Student: The target is an HU family DNA-binding protein from a Myxococcales bacterium: MTRKELVTALRDRIAEGEFGPELALLRRSDIAALLDLTFETIGEAIAADGRFSLPGFGTFTAKTIPARPGRNPRTGEAIMIGEQRSIAFKPSDRLKGL

The starting design is a 69-residue minibinder: SNFEKALEKFSAKAFMEAFKQMGEESIEIIEKAAKDGKISPEKAKKRIELVTIFAAAGMEFFAEQEKKQ

The two are predicted to dock like this:
């Protein structure tokens, strides 16, 4: 599924749902903006707070990997691999069936 | 902006991989729960659909941010 397909599917579900006349006026561009704002806000929360949690589902957690020695894969030469920052997802106990 | 700071602190690729990992792990867990009889197959199918949509949307959003950098 692409972003364009998702936007269209959401608009169709809103049109079919019991959301009232104001939501039926949402355009594809409005829905696209809400999706962008949603993911933008999640990214900000992970960076600022170190985590973003959806209760009953899971948590995104920021991680820092220290600088370390490595090798250039093209040349085989020794290099310093700088500090790396990554994000991991941890499923909740409820998602695991507990 | 706070979002620009987030992309400076973490690459768009790191966010993309996080959403990919979330989708893959959640689907495996939901499938196992259905095989173990903890949720119905119909409920598992709906949950997998929603997780797939959420993961794909997140991955695509951050892939577009990488192109803008």
């Amino acid at each position: 599924m692409t972003r364009k397909e998702l936007v269209t599917a959401l608009r169709d579900r809103i049109a079919e749902g019991e959301f009232g006349p104001e939501l039926a006026l949402l355009r594809r561009s409005d829905i696209a903006a809400l999706l962008d704002l949603t993911f933008e806000t999640i990214g900000e929360a992970i960076a600022a707070d170190g985590r973003f949690s959806l209760p009953g589902f899971g948590t995104f957690t920021a991680k820092t990997i220290p600088a370390r020695p490595g090798r250039n894969p093209r040349t085989g030469e020794a290099i310093m691999i700088g500090e790396q920052r990554s994000i991991a997802f941890k499923p909740s106990d409820r998602l695991k069936g507990l | 902006s706070n979002f620009e700071k987030a992309l400076e602190k973490f690459s768009a690729k790191a966010f993309m991989e996080a959403f990919k990992q979330m989708g893959e792990e959640s689907i495996e867990i939901i499938e196992k729960a259905a095989k173990d009889g903890k949720i119905s197959p119909e409920k598992a199918k709906k949950r997998i659909e929603l997780v797939t949509i959420f993961a794909a949307a997140g991955m695509e959003f951050f892939a577009e941010q990488e192109k803008k950098q």

Where does it sit?

Tutor: Its three helices cover a largely hydrophobic target surface that includes Phe39, Phe57, Phe60, Ile87 and Phe89, bordered by the acidic Asp36, Glu40 and Glu44. Every structure and binding effect here is computed, not measured.

Student: Binder Phe3 touches target Glu40 and Glu44, binder Phe10 lies against target Ala47, Ala62 and Arg85 through Ile87, and binder Lys46 has no steady partner. Could F3M, F10Y and K46G give a tighter hold?

Tutor: No, the predicted hold is looser, so the starting design stays. Met3 stops packing against target Glu44, and Tyr10 loses target Ser86. The added hydroxyl may fit poorly, but three simultaneous mutations leave the cause open.

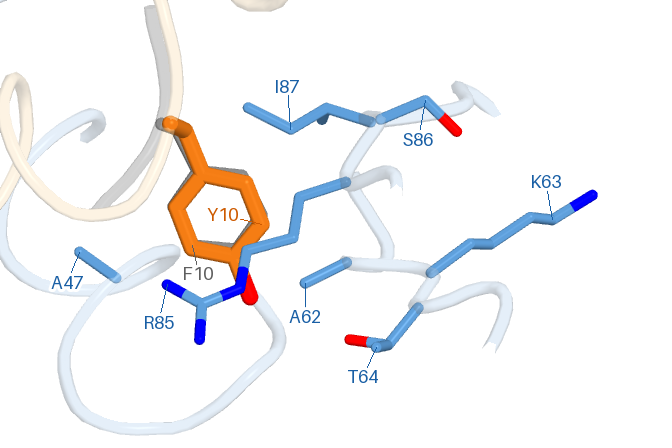
F10Y near target Ala47, Ala62 and Ile87, with the old side chain gray, the new one orange and target residues blue. These views use one predicted model apiece and draw its polar contacts as dashes; only those that persist from model to model count as bonds in the text.

Student: Binder Ala18 rests on target Phe60 and Ile87, and binder Ile29 on target Pro91, Leu95 and Lys96. Is binding enhanced by A18F with I29W?

Tutor: No, it is predicted to be greatly diminished, and the binder finds no reliable placement. Both side chains grow considerably, so crowding is plausible.

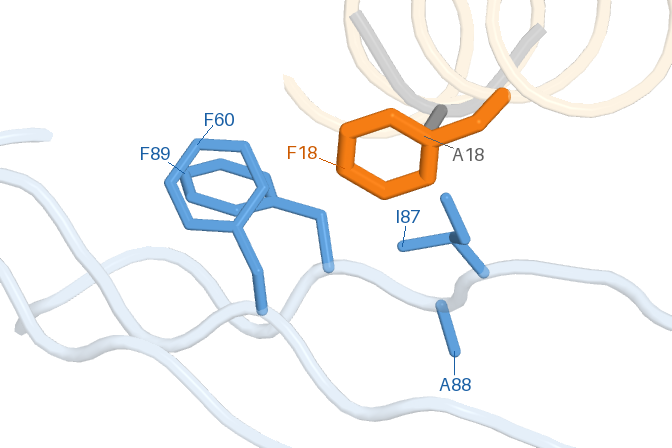
A18F with target Phe60, Ile87, Ala88 and Phe89.

Student: Binder Ile53 touches target Met1 and Leu6. Does I53L, paired with F3M beside target Glu40 and Glu44, strengthen or weaken the complex?

Tutor: It strengthens the modelled complex, and this variant becomes the current lead. Leu53 trades target Met1 for Glu5 while keeping Leu6, and Met3 retains its packing on target Glu40 and backbone hydrogen bond to Glu44. Leucine suits helices better than isoleucine, which may help, though neither mutation is isolated.

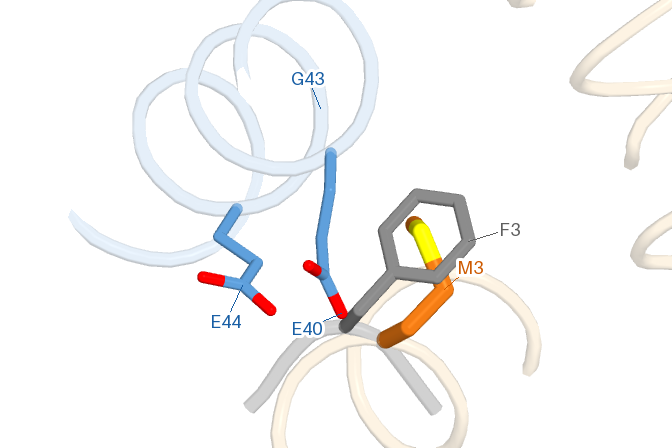
F3M with target Glu40, Gly43 and Glu44.

Student: Binder Phe15 sits on target Gly43, Ile46 and Ile87, binder Lys46 has no lasting contact, and binder Arg47 grazes target Leu98. Could F15Y, K46G and R47K tighten the hold?

Tutor: Yes, the computed hold is tighter, and all three carry forward. Tyr15 keeps the ring's packing and adds a hydrogen bond to the target's Gly43 backbone. Gly46 makes a backbone hydrogen bond to target Arg13, while Lys47 finds no steady partner. Either new bond could contribute.

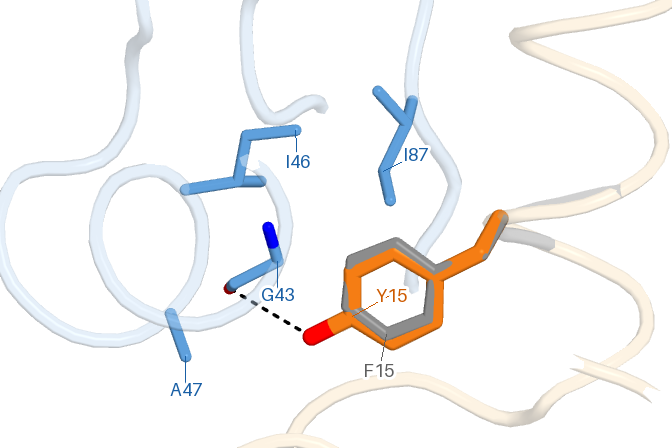
F15Y with target Gly43, Ile46, Ala47 and Ile87.

Student: Binder Ala18 meets target Phe60 and Ile87, and binder Phe19 meets target Phe39, Ile42 and Phe60. Does A18D with F19N enhance binding?

Tutor: No, predicted binding falls sharply, with no trustworthy arrangement of the complex. Charged and polar groups probably lose their water here without finding partners on the hydrophobic surface.

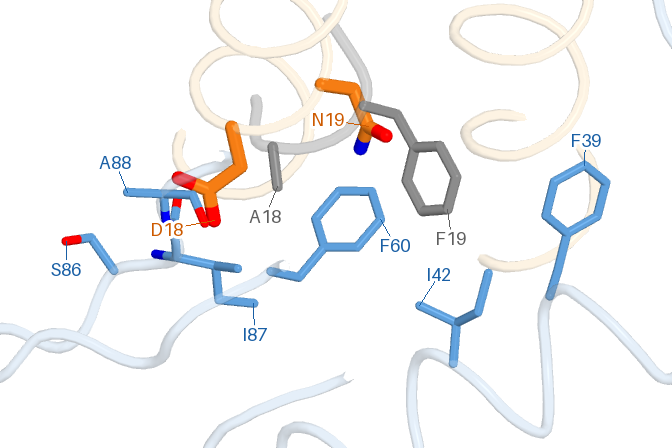
F19N and A18D, laid onto the earlier design's pose, with target Phe39, Ile42, Phe60 and Ile87.

Student: Besides Ala18 on that patch, the binder has Leu50 brushing target Leu6, Leu10 and Arg13, and Glu60 hydrogen-bonding to the backbone of target Thr2 and Arg3. Do A18L, L50Q and E60F strengthen or weaken the complex?

Tutor: They weaken it in the prediction. Leu18 additionally reaches target Ala88 and Phe89, and the binder's new Phe60 covers target Met1 through Arg3 and Leu6. But Gln50 has no steady contact, and the hydrogen bonds from binder positions 46 and 60 disappear. The extra packing apparently fails to compensate.

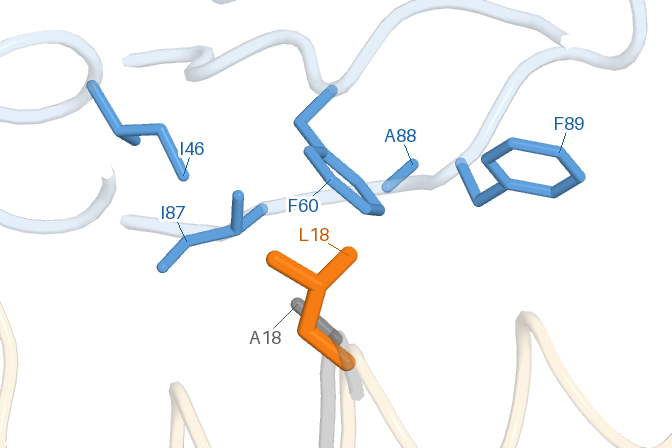
A18L with target Phe60, Ile87, Ala88 and Phe89.

Student: Binder Asn2 touches target Glu44, binder Ile29 touches target Pro91, Leu95, Lys96 and Leu98, and binder Phe61 touches target Asp36, Phe39 and Glu40. Could N2K, I29W and F61E give a tighter hold?

Tutor: No, a much looser one is expected. Lys2 gains a salt bridge to target Glu44, but Trp29 loses target Pro91 and Leu98, and Glu61 sits close to target Asp36 and Glu40. Charge repulsion and a poorer fit likely outweigh the bridge.

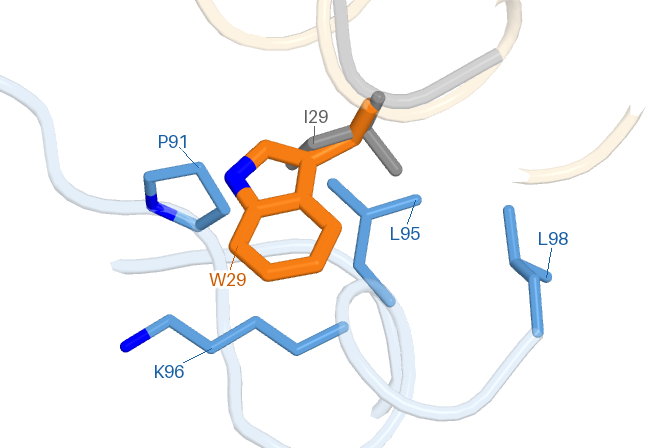
I29W with target Pro91, Leu95, Lys96 and Leu98.

Student: Binder Phe19 lies against target Phe39, Ile42 and Phe60, while binder Gly58 only skims target Phe39. Is binding enhanced by F19S with G58I?

Tutor: No, modelled binding is diminished. Ile58 now presses on target Phe39, but Ser19 merely grazes target Phe60. A new hydrophobic contact nearby seems unable to replace the missing ring.

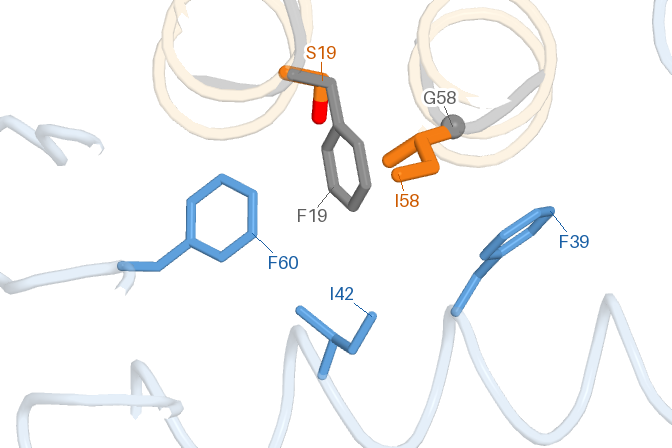
F19S and G58I with target Phe39, Ile42 and Phe60.

Student: Binder Phe10 spans target Ile46, Ala47, Ala62 and Arg85 through Ile87. Binder Tyr15 covers target Gly43, Ile46 and Ile87 and bonds to the Gly43 backbone. Do F10L and Y15R strengthen or weaken the complex?

Tutor: They greatly weaken the predicted complex. Leu10 and Arg15 each keep only target Ile87, and binder Asn2, Met3 and Lys9 lose contacts too. The two rings probably help seat this end of the binder.

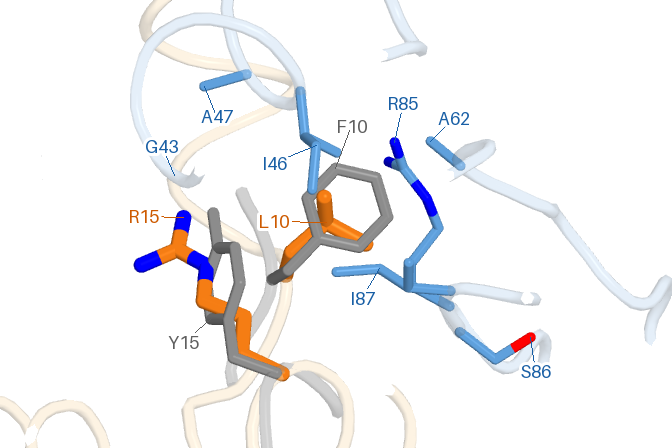
F10L and Y15R with target Gly43, Ile46, Ala47 and Ile87.

Student: Binder Gly46 bonds through its backbone to target Arg13, and binder Leu53 touches target Glu5 and Leu6. Could reverting them with G46K and L53I tighten the hold?

Tutor: No, the computed hold is far looser. Lys46 loses the bond, and Ile53 shifts from target Glu5 back to Met1. At least one of the lead's two residues evidently matters, though these modest contact changes hardly explain so large a drop.

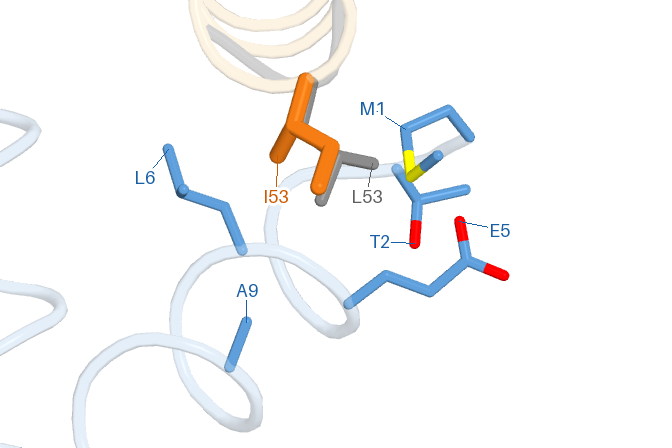
L53I with target Met1, Glu5 and Leu6.

Student: Binder Ala57 touches target Phe39, and binder Glu60 bonds to the backbone of target Thr2 and Arg3. Does A57R with E60D enhance binding?

Tutor: No, it is predicted to diminish it. Arg57 forms a salt bridge with target Asp36 but also approaches the positive target Arg3. The shorter Asp60 bonds only to target Thr2. Repulsion and reduced reach may both cost something.

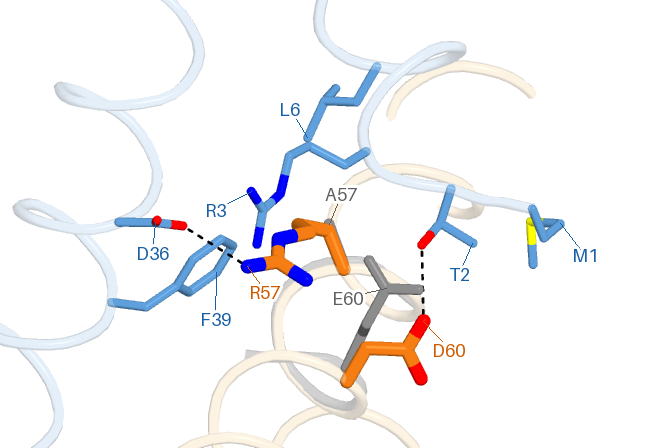
A57R and E60D with target Thr2, Arg3, Asp36 and Phe39.

Student: Binder Met3 touches target Glu40, binder Gln21 rests on target Phe89 and bonds to its backbone, and binder Glu60 has those backbone bonds to target Thr2 and Arg3. Do M3K, Q21W and E60V strengthen or weaken the complex?

Tutor: They weaken the modelled complex substantially. Lys3 finds no steady partner despite the nearby acids, Trp21 touches only target Ala88, and Val60 simply leans on target Arg3. Losing hydrogen bonds to the target backbone at two separate sites is a likely cause.

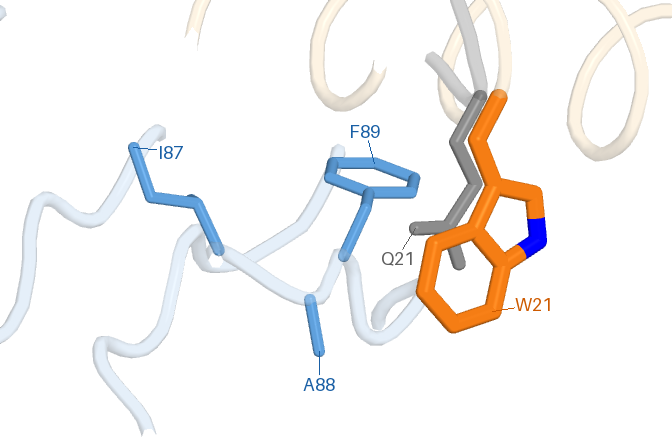
Q21W with target Ile87, Ala88 and Phe89.

Student: Binder Tyr15 covers target Gly43, Ile46 and Ile87, and binder Glu25 touches target Pro91. Could Y15G and E25R give a tighter hold?

Tutor: No, the predicted hold is much looser, and the binder's position becomes uncertain. Glycine removes both ring and hydroxyl and may destabilize the helix. The charge reversal at binder position 25 could also contribute.

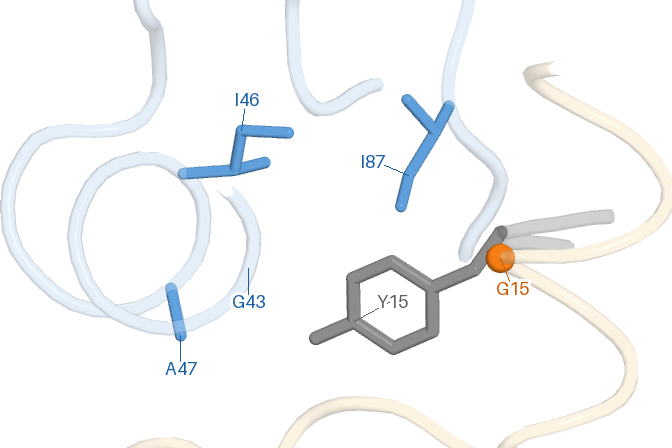
Y15G with target Gly43, Ile46, Ala47 and Ile87.

Student: Binder Phe10 lies between target Ile46, Ala47, Ala62 and the Arg85 strand, binder Leu53 on target Glu5 and Leu6, and binder Phe61 on target Asp36, Phe39 and Glu40. Is binding enhanced by F10Y, L53I and F61Y?

Tutor: No, computed binding is diminished. Tyr61 keeps the same partners, but Tyr10 loses target Ile46 and Ser86, Ile53 swaps target Glu5 for Met1, and binder Gly46 loses its bond to target Arg13. F10Y and L53I each appear in an earlier weakened variant, making them suspects, though neither is tested alone.

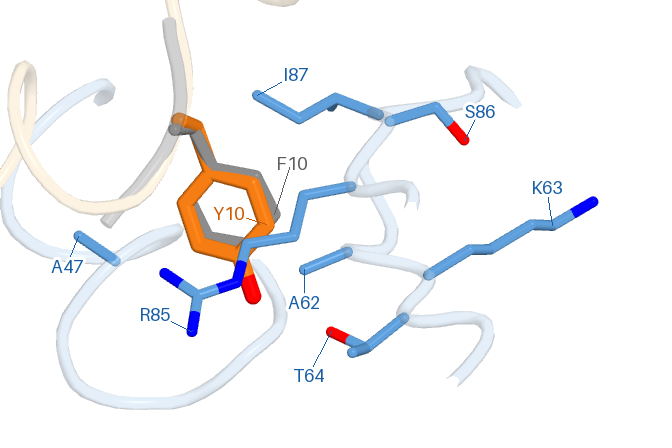
F10Y with target Ala47, Ala62, Arg85, Ser86 and Ile87.

Student: Binder Ala18 sits on target Phe60 and Ile87, and binder Glu25 on target Pro91. Do A18D and E25K strengthen or weaken the complex?

Tutor: They are predicted to weaken it severely, leaving no dependable binding arrangement. Both variants carrying Asp18 behave this way, which suggests a cost for burying charge there. Both with a positive residue at binder position 25 do too, so blame remains shared.

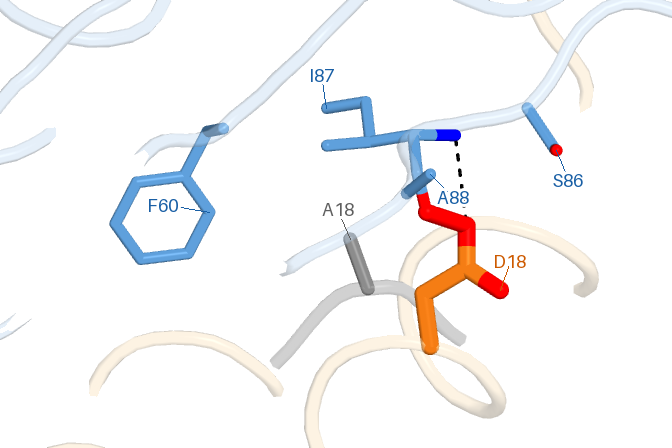
A18D with target Phe60, Ser86, Ile87 and Ala88.

Student: Binder Ala14 lightly touches target Arg85 through Ile87, and binder Ser26 grazes target Phe57, Phe89 and Leu95. Could A14P and S26T tighten the hold?

Tutor: Yes, the modelled hold is tighter, making this the current lead. Pro14 settles against target Arg85 and Ile87, while Thr26 still only grazes its neighbours. Binder Lys9 leaves target Ala47 and Arg85 and pairs with Glu83. Proline near the start of the second helix may add rigidity as well as packing, although Thr26 could contribute.

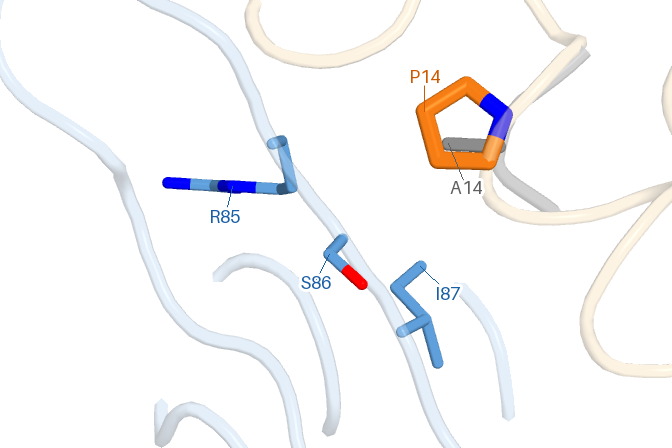
A14P with target Arg85, Ser86 and Ile87.

Student: Which design is best overall?

Tutor: That last variant, which carries F3M, A14P, F15Y, S26T, K46G, R47K and I53L. It is predicted to bind far better than the start, with a confidently modelled interface: SNMEKALEKFSAKPYMEAFKQMGEETIEIIEKAAKDGKISPEKAKGKIELVTLFAAAGMEFFAEQEKKQ

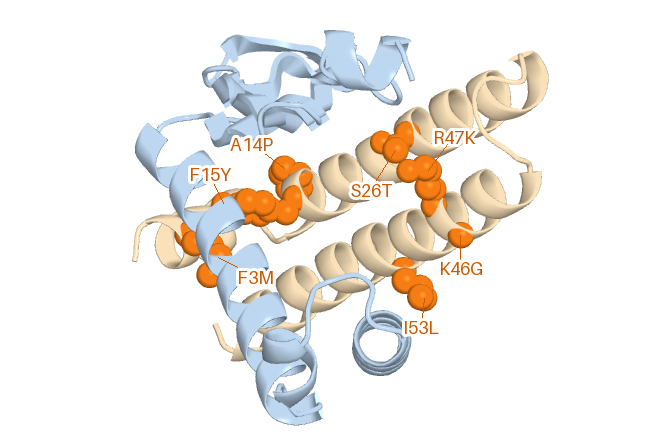
The final complex, with the target pale blue, the binder pale orange and side chains that differ from the start as orange spheres.

Student: So what does this target want from a binder?

Tutor: Since the mutations come in groups, each preference is an inference. The predictions favor a hydrophobic centre, with binder Phe19, Met22, Phe54 and Phe61 covering target Phe39, Phe57, Phe60 and Phe89 between them, and a small Ala18 against target Phe60 and Ile87. They favor binder Phe10 and Pro14 along the target's Arg85 strand, Leu53 by target Leu6, and Ile29 by target Pro91 and Leu95.

Around that centre, they favor hydrogen bonds to the target backbone, from binder Tyr15 to Gly43, Gln21 to Phe89 and Glu60 to Arg3, plus the binder's Gly46 backbone meeting target Arg13.

They disfavor bulk or charge at binder position 18, tryptophan at 21 or 29, and losing the rings at 10, 15 or 19. They also argue against an acid beside target Asp36 and Glu40 or a positive charge beside target Arg3, even in variants that gain a salt bridge.